# Changing a nanobody against a NifU domain protein

Our target was the NIF system FeS cluster assembly NifU N-terminal domain-containing protein from Rhodospirillales.

Target sequence: MIDNIYNKDVIRLAANISGLEQIDNACSRISLRSPLCGSSIEVAIVVKDTIITGYSQKITACALGQASASIMANAVKGKSRNNIITVRDQVKVMLNSGVINFEPDWIQLACLLPAREAKARHGAILLPFDAVLKAFGECENN

Starting nanobody, numbered sequentially along its chain: QVQLQESGGGLVQAGGSLRLSCAASGNIFIDNAMGWYRQAPGKEREFVAAILDSGLPNYADSVKGRFTISRDNAKNTVYLQMNSLKPEDTAVYYCASANNAYWGQGTQVTVSS

Modelled complex:
């Protein structure tokens, strides 16, 4: 039942997570926690001309959350707030219905499809997206 | 310089088969996920299939059971075997990579009745 959600792609992504170095010029640094599974993330971003140009993260999560954060770190630069909203919604659709519809930068998220059956883990998977969007809001307010 | 190059498109009758290929530069292909997308006239580009670094495939519902994506890591090449083709499969088919989102130029597939 749950054994296949920690597949080889998930484990490799979790083991090779990037974006761990601090950045100096972040316009926002926020922390977010998923209460159901206890995962947490801190993100820092730089935004120029409505586009994310810098990203740093610190994640404490199961391998699913770590894989999600790994994919975020690999793809986030060059993205707008609307790009992140769109991909977060596509993750929700995948987790609720099994439908895959990602732009190329995000197709590795398909490795998280088996977690559809593990509803308590969905918060950890969404955490990097929710954190980036909150951080983006703070950059825009300041 | 072309970083992703599709081939294998053409004209085929309904019920027929085609095999598309996508040759990629090694830096794009290695440790990366690859996908096929298509765009029919007057429609938005849509997802067809993806293959993860591990070889795990994923398909759009409309092509499940008819199309097979595969990869040959020694040749830095992704394939799309398209069987039981229907007129609604008519489109330009694009290869794309994850991470930096490189796109090929596309190859035309036309399925006649």
């Amino acid at each position: 039942m749950i054994d296949n959600i920690y597949n080889k792609d998930v484990i490799r992504l979790a083991a090779n997570i990037s974006g761990l170095e601090q950045i100096d010029n972040a316009c926002s640094r926020i922390s977010l926690r998923s209460p159901l599974c206890g995962s947490s993330i801190e993100v820092a971003i730089v935004v120029k001309d409505t586009i994310i140009t810098g990203y740093s993260q610190k994640i404490t999560a199961c391998a699913l959350g770590q894989a999600s954060a790994s994919i975020m770190a690999n793809a986030v630069k060059g993205k707008s707030r609307n790009n992140i909203i769109t991909v977060r919604d596509q993750v929700k659709v995948m987790l609720n219905s099994g439908v895959i519809n990602f732009e190329p930068d995000w197709i590795q998220l398909a490795c998280l499809l088996p977690a559809r059956e593990a509803k308590a883990r969905h918060g950890a998977i969404l955490l990097p997206f929710d954190a980036v969007l909150k951080a983006f809001g703070e950059c825009e307010n300041n | 310089q072309v970083q992703l190059q599709e081939s294998g498109g053409g004209l085929v009758q309904a019920g027929g088969s085609l095999r598309l290929s996508c040759a990629a530069s090694g830096n794009i292909f290695i440790d990366n996920a690859m996908g096929w997308y298509r765009q029919a006239p007057g429609k938005e580009r849509e997802f067809v299939a993806a293959i993860l670094d591990s070889g795990l495939p994923n398909y759009a519902d409309s092509v499940k059971g008819r199309f097979t994506i595969s990869r040959d890591n020694a040749k830095n090449t992704v394939y799309l075997q398209m069987n039981s083709l229907k007129p609604e499969d008519t489109a330009v088919y694009y290869c794309a990579s994850a991470n930096n989102a490189y796109w090929g130029q596309g190859t035309q597939v036309t399925v006649s009745s």

Every structure here was predicted, and every verdict on binding was computed from those structures, not measured.

## Step 1: p.Asp53Ser + p.Ser54Asn

In silico, the p.Asp53Ser + p.Ser54Asn variant's affinity fell far below the starting design's. In CDR2, Asp53 had formed a salt bridge with target Arg12, and Ser54 a hydrogen bond with target Asp9. Losing the charge pair may have hurt, but the variant could not be placed reliably.

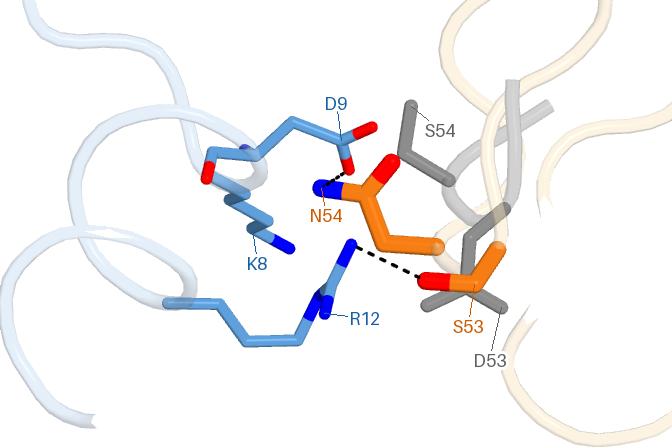
Here are p.Asp53Ser + p.Ser54Asn, old side chains gray and new orange, with target Lys8, Asp9 and Arg12 in blue. Throughout, dashed lines are the polar contacts of just the one model drawn; the description keeps to bonds found in a majority of the models.

## Step 2: p.Leu52Lys + p.Ala98His

The p.Leu52Lys + p.Ala98His form was predicted to grip far less tightly. Leu52 had rested against target Asp9 and Cys111, and CDR3's Ala98 against target Ile107. Larger, polar replacements may have disturbed that packing, though no dependable binding mode emerged.

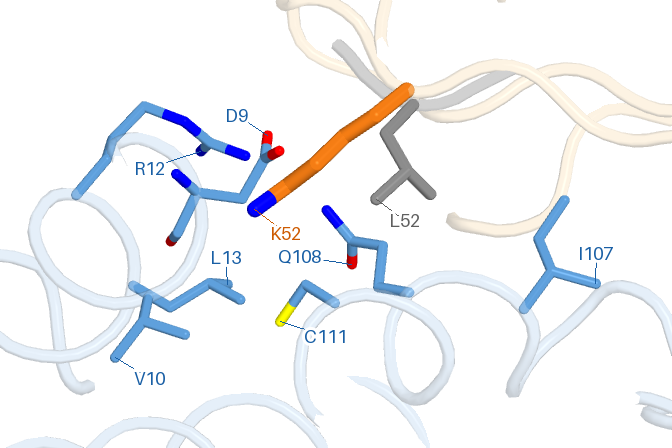
This overlay on the earlier pose shows p.Leu52Lys with target Asp9, Ile107 and Cys111.

## Step 3: p.Ala33Ile

Set against the starting design, p.Ala33Ile was far inferior in modelled binding. In CDR1, Ala33 had laid its methyl group on target Ile107. A branched side chain perhaps lacked room, but the variant's placement was too uncertain to tell.

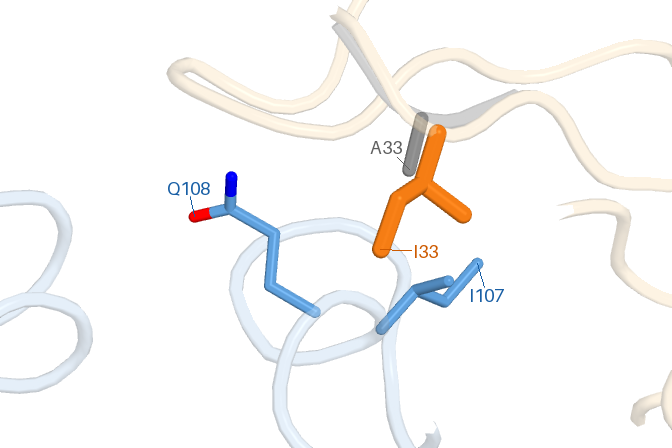
We see p.Ala33Ile beside target Ile107 and Gln108.

## Step 4: p.Asn58Tyr

With p.Asn58Tyr, computed affinity improved greatly. Asn58, in CDR2, had packed only against target Ala110. Tyrosine covered target Ala110 and Cys111 and hydrogen-bonded to target Asp9, while the binder's Leu52 gave up its Cys111 contact. A ring tipped with a hydroxyl plausibly suited this nonpolar patch beside an acid. The change was carried forward.

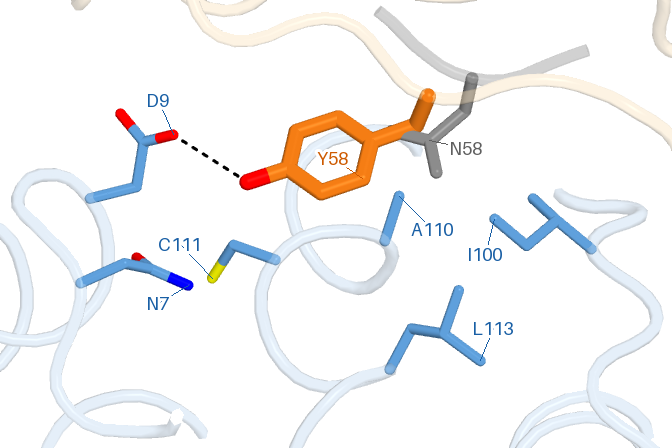
Here is p.Asn58Tyr with target Asp9, Ala110 and Cys111.

## Step 5: p.Leu52Ile + p.Tyr58Phe

The p.Leu52Ile + p.Tyr58Phe form was expected to hold on much less tightly than the best design so far. Lacking the hydroxyl, Phe58 lost the bond to target Asp9, and it also left target Cys111. Ile52 kept target Asp9 but lost Gln108. Either change could have been responsible.

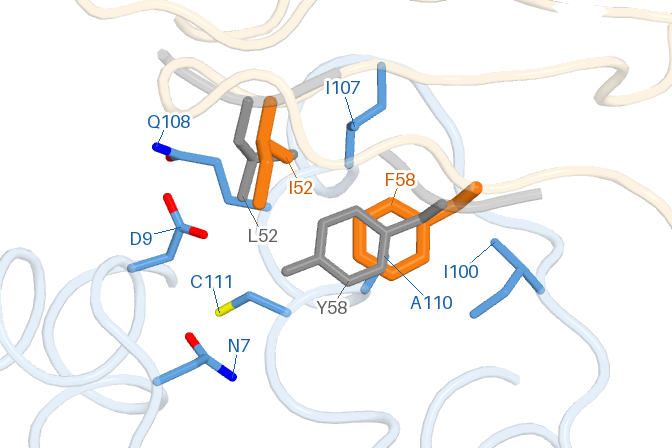
This view shows p.Leu52Ile + p.Tyr58Phe with target Asp9, Gln108 and Cys111.

## Step 6: p.Ser54Asn + p.Tyr58Ile

Beside the best design so far, p.Ser54Asn + p.Tyr58Ile showed much poorer predicted binding. Asn54 preserved its position's hydrogen bond to target Asp9. Ile58 reached target Ile100 and Ala110 but lost Asp9 and Cys111, making tyrosine's removal the likelier cause.

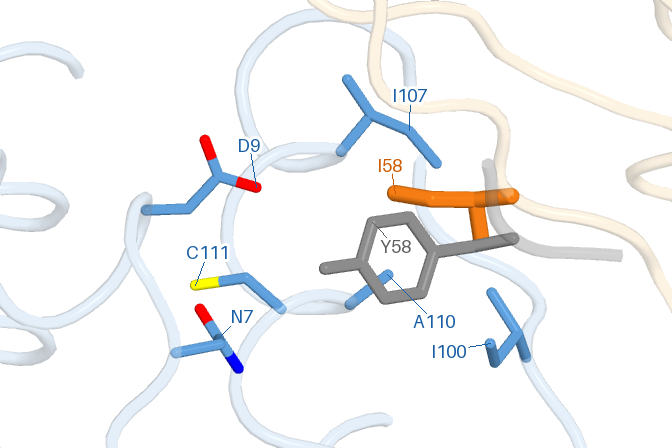
We see p.Tyr58Ile with target Asp9, Ile100 and Ala110.

## Step 7: p.Tyr59Phe

In silico, the p.Tyr59Phe variant's affinity was about level with the best design so far. Either ring only grazed target Ile100, suggesting that this CDR2 hydroxyl contributed little. Tyr59 stayed.

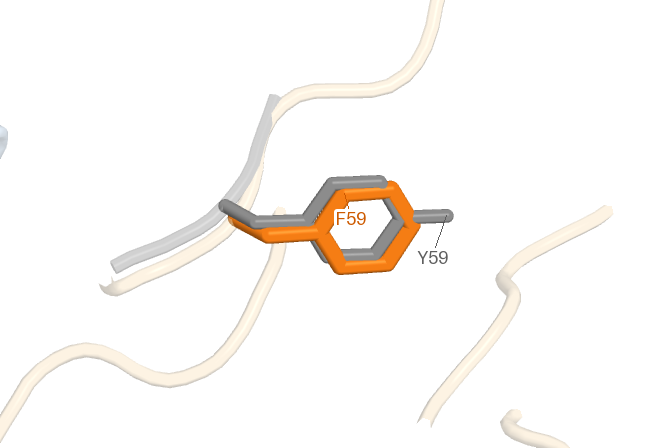
Here is p.Tyr59Phe, with no target residue near enough to draw.

## Step 8: p.Leu52Met + p.Ala98Trp + p.Asn100Ser

The p.Leu52Met + p.Ala98Trp + p.Asn100Ser form had a far looser modelled grip. Met52 kept leucine's contacts, and Ser100 still just brushed target Asp105. Trp98 pressed against target Asn74, Ile107 and Gln108, while the binder's Ala101 lost its backbone bond to Asp105. The bulky indole may have displaced CDR3.

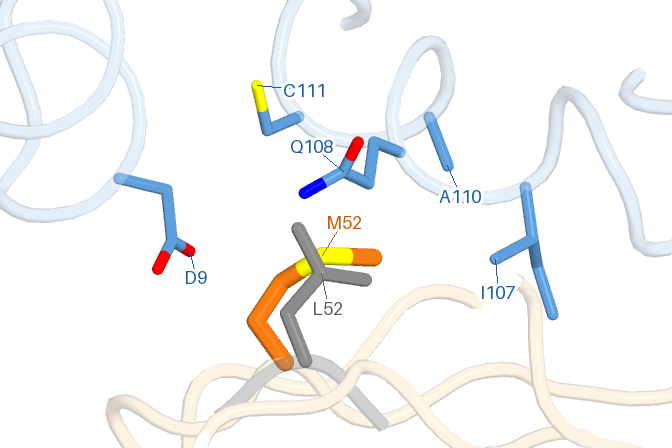
This view shows p.Leu52Met with target Asp9, Gln108 and Cys111.

## Step 9: p.Asp53Asn + p.Tyr59Ile + p.Ala101Tyr

Compared with the best design so far, p.Asp53Asn + p.Tyr59Ile + p.Ala101Tyr was inferior in computed binding. Asn53 removed a negative charge near target Asp9, and Ile59 made no lasting contact. In CDR3, Tyr101 traded the backbone bond to target Asp105 for a hydrogen bond to Glu103 and packing against Pro104 and Asp105. These contacts did not clearly explain the decline.

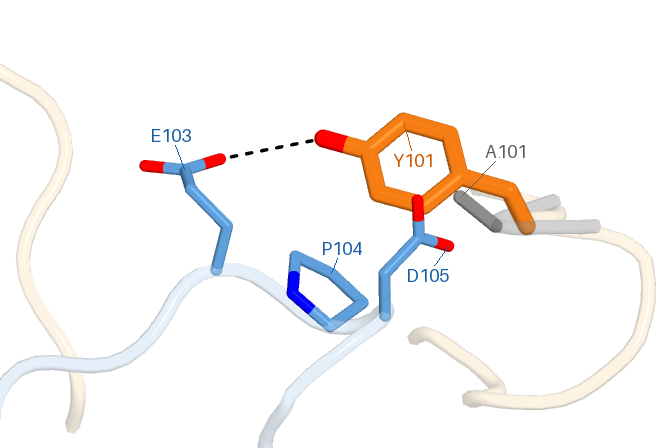
We see p.Ala101Tyr beside target Glu103, Pro104 and Asp105.

## Step 10: p.Leu52Asp + p.Tyr58Phe

With p.Leu52Asp + p.Tyr58Phe, predicted affinity dropped sharply. Asp52 lost target Gln108 and put a carboxylate beside target Asp9, probably repelling it. Phe58 maintained nonpolar packing but could not hydrogen-bond to that same acid.

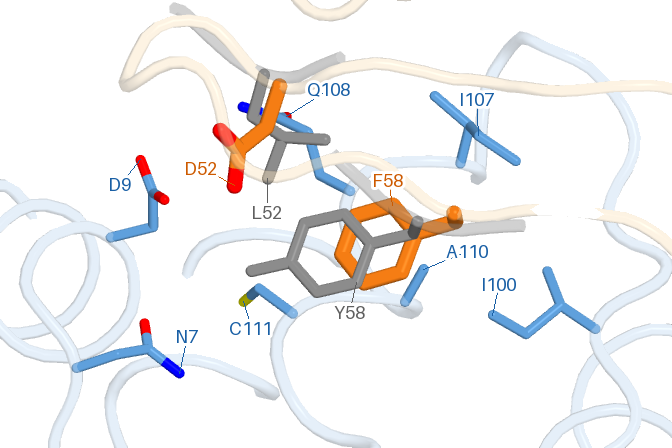
Here are p.Leu52Asp + p.Tyr58Phe with target Asp9, Gln108 and Ala110.

## Step 11: p.Leu56Arg + p.Ala98Asn

The p.Leu56Arg + p.Ala98Asn form was predicted to grip more tightly. Leu56, in CDR2, had lain against target Asn7 and Asp9; arginine kept the first contact and made the second a salt bridge. Where Ala98 had only skimmed the surface, Asn98 packed against target Gln108 and hydrogen-bonded to it.

Together, these gains apparently outweighed the loss of Tyr58's bond to target Asp9, Ala101's to target Asp105, and Leu52's contact with target Gln108. Tyr58 also picked up target Ile100. Both changes were kept.

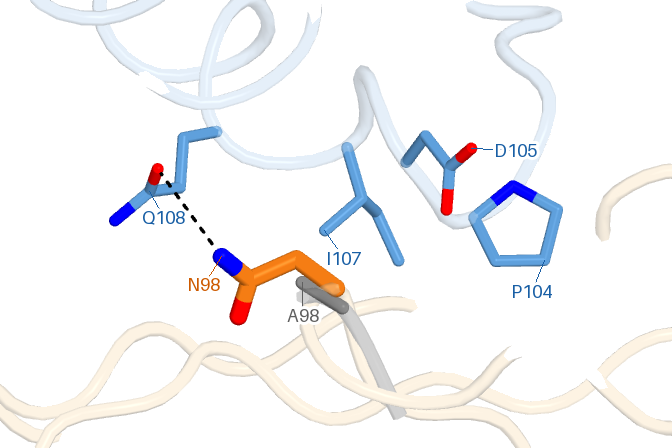
This view shows p.Ala98Asn with target Asp105, Ile107 and Gln108.

## Step 12: p.Ala50Ser

Set against that new design, p.Ala50Ser was far inferior in modelled binding. Ala50, in CDR2, had sat against target Ile107, whereas serine found no stable partner. A hydroxyl was probably costly beside this hydrophobic side chain.

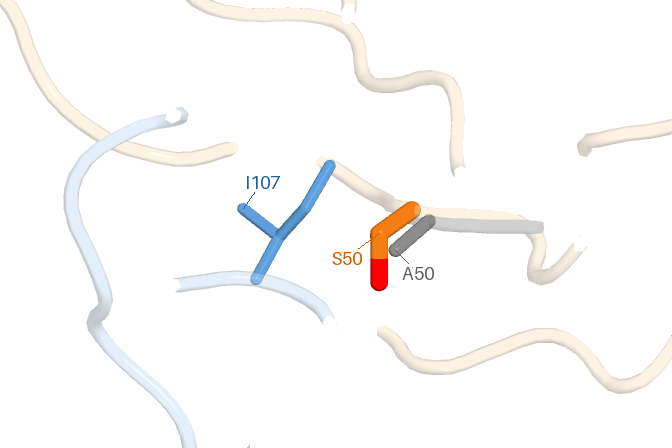
We see p.Ala50Ser beside target Ile107.

## Step 13: p.Asn98Asp + p.Asn100Asp

In silico, affinity declined steeply with p.Asn98Asp + p.Asn100Asp. Asp98 retained the hydrogen bond to target Gln108 but now lay against target Asp105. The binder's position 100 had no consistent contact before or after. Extra negative charge likely suited this acidic stretch poorly.

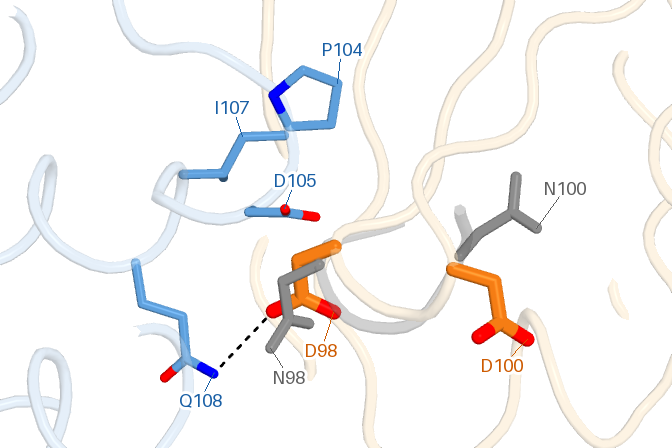
Here are p.Asn98Asp + p.Asn100Asp with target Asp105 and Gln108.

## Step 14: p.Ala33Asn + p.Leu52His + p.Arg56Ser

The p.Ala33Asn + p.Leu52His + p.Arg56Ser form had a far weaker computed grip. The changes enlarged a residue near target Ile107, replaced the leucine against target Cys111, and removed the arginine paired with target Asp9. Without a trustworthy structure, the cause remained open.

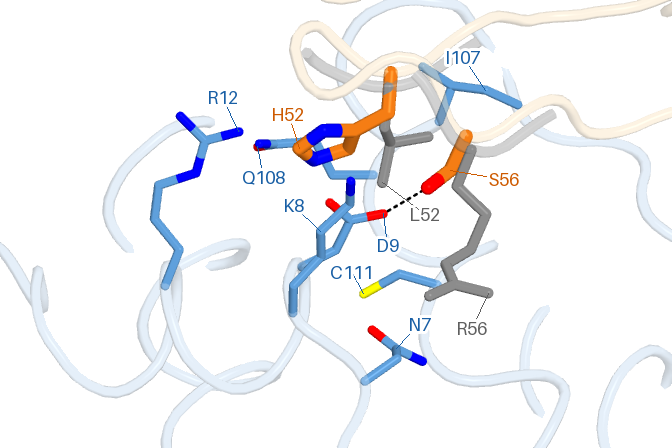
This view shows p.Leu52His + p.Arg56Ser with target Asn7, Asp9 and Cys111.

## Step 15: p.Ala33Leu + p.Tyr58Phe

Beside the best design so far, p.Ala33Leu + p.Tyr58Phe showed much poorer predicted binding. Leu33 packed against target Ile107 and Gln108, which alanine had scarcely reached, and Phe58 kept tyrosine's partners. The contacts alone did not explain this, though crowding or the missing hydroxyl might.

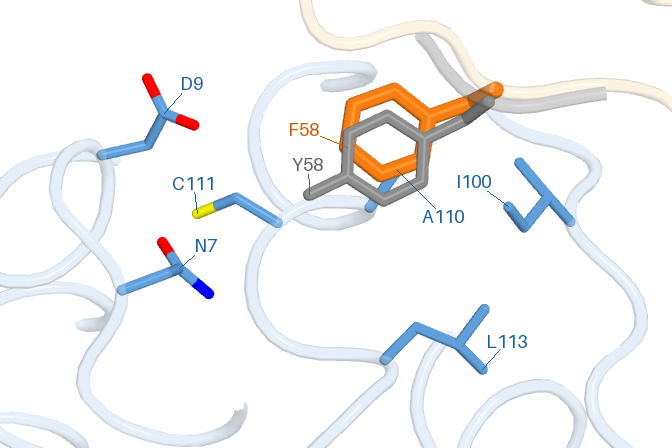
We see p.Tyr58Phe with target Ile100, Ala110 and Cys111.

## Step 16: p.Leu52Met + p.Asp53Pro + p.Asn100Lys

With p.Leu52Met + p.Asp53Pro + p.Asn100Lys, modelled affinity improved. Flexible Met52 added target Gln108 to leucine's contacts with Asp9 and Cys111. Pro53 gave up a salt bridge with target Arg12 but removed a like charge near Asp9. Nearby, Ser54 gained a backbone bond to target Asp9, and Arg56 a hydrogen bond to target Asn4.

Lys100 brought a positive charge near target Lys79, so the benefit plausibly came from CDR2, although no change was isolated. All three were carried forward.

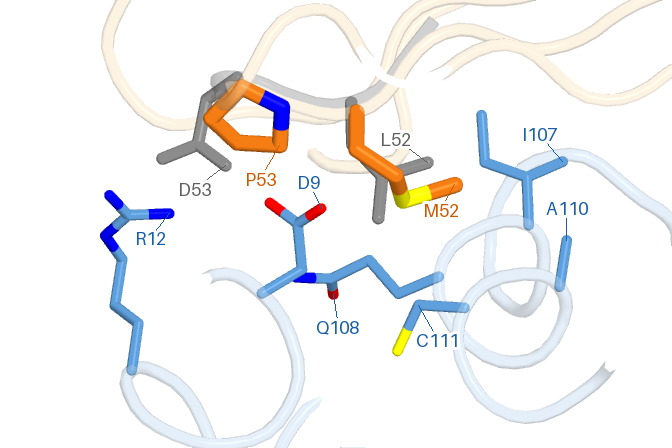
Here are p.Leu52Met + p.Asp53Pro with target Asp9, Arg12 and Gln108.

## Step 17: p.Tyr102Lys

The p.Tyr102Lys form was expected to grip about as tightly as the best design so far. This CDR3 position lost its packing against target Pro104, and Asn98 lost target Ile107, apparently at little cost. Tyr102 stayed.

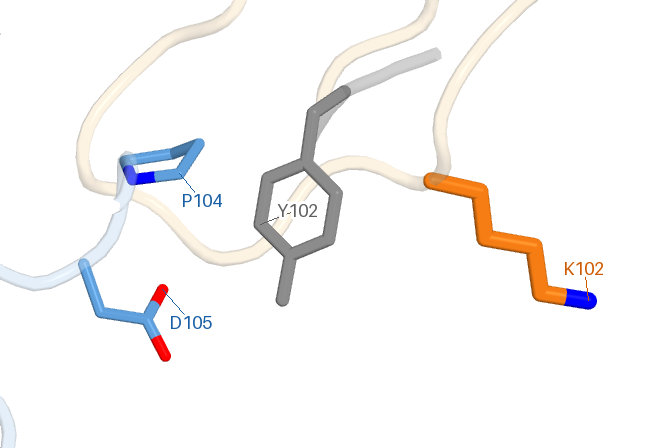
This view shows p.Tyr102Lys with target Pro104 and Asp105.

## The resulting design

The best design overall came from step 16 and carried p.Leu52Met + p.Asp53Pro + p.Leu56Arg + p.Asn58Tyr + p.Ala98Asn + p.Asn100Lys. Its interface was confidently modelled, and its predicted binding far exceeded the starting design's.

Final sequence: QVQLQESGGGLVQAGGSLRLSCAASGNIFIDNAMGWYRQAPGKEREFVAAIMPSGRPYYADSVKGRFTISRDNAKNTVYLQMNSLKPEDTAVYYCASNNKAYWGQGTQVTVSS

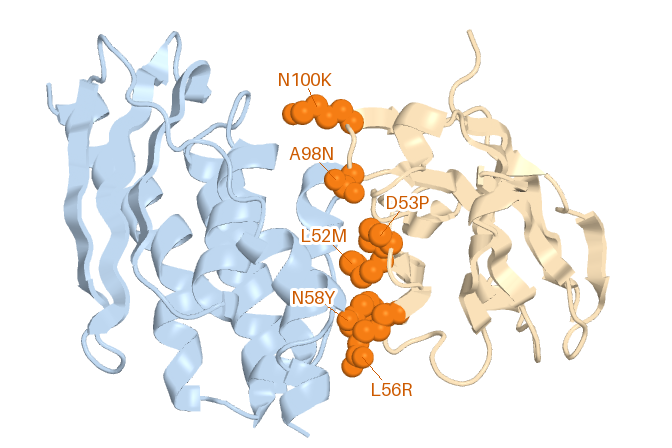
The whole complex shows the target in pale blue, the binder in pale orange and its changed side chains as orange spheres.

So what did this target want? The predictions favored tyrosine at binder position 58, over target Ile100, Ala110, Cys111 and Leu113; this was the only change that helped when tried alone. In combinations, they favored methionine or leucine at 52, proline at 53, arginine at 56 near target Asn4 and Asn7, and neutral asparagine at 98 bonding to target Gln108.

Unchanged residues also carried the interface. Ser54 bonded to target Asp9, and Ala96 rested on target Pro104. The framework aromatics Tyr37, Phe47 and Trp103 covered the target from Ile100 to Pro104, with Tyr37 bonding to its backbone. Binder positions 59 and 102 tolerated phenylalanine and lysine, respectively.

The predictions argued against enlarging Ala33 or making Ala50 polar beside target Ile107. With less certainty, because those changes came in groups, they also disfavored replacing Tyr58, putting large rings at binder position 98, and adding acids near target Asp9 or Asp105.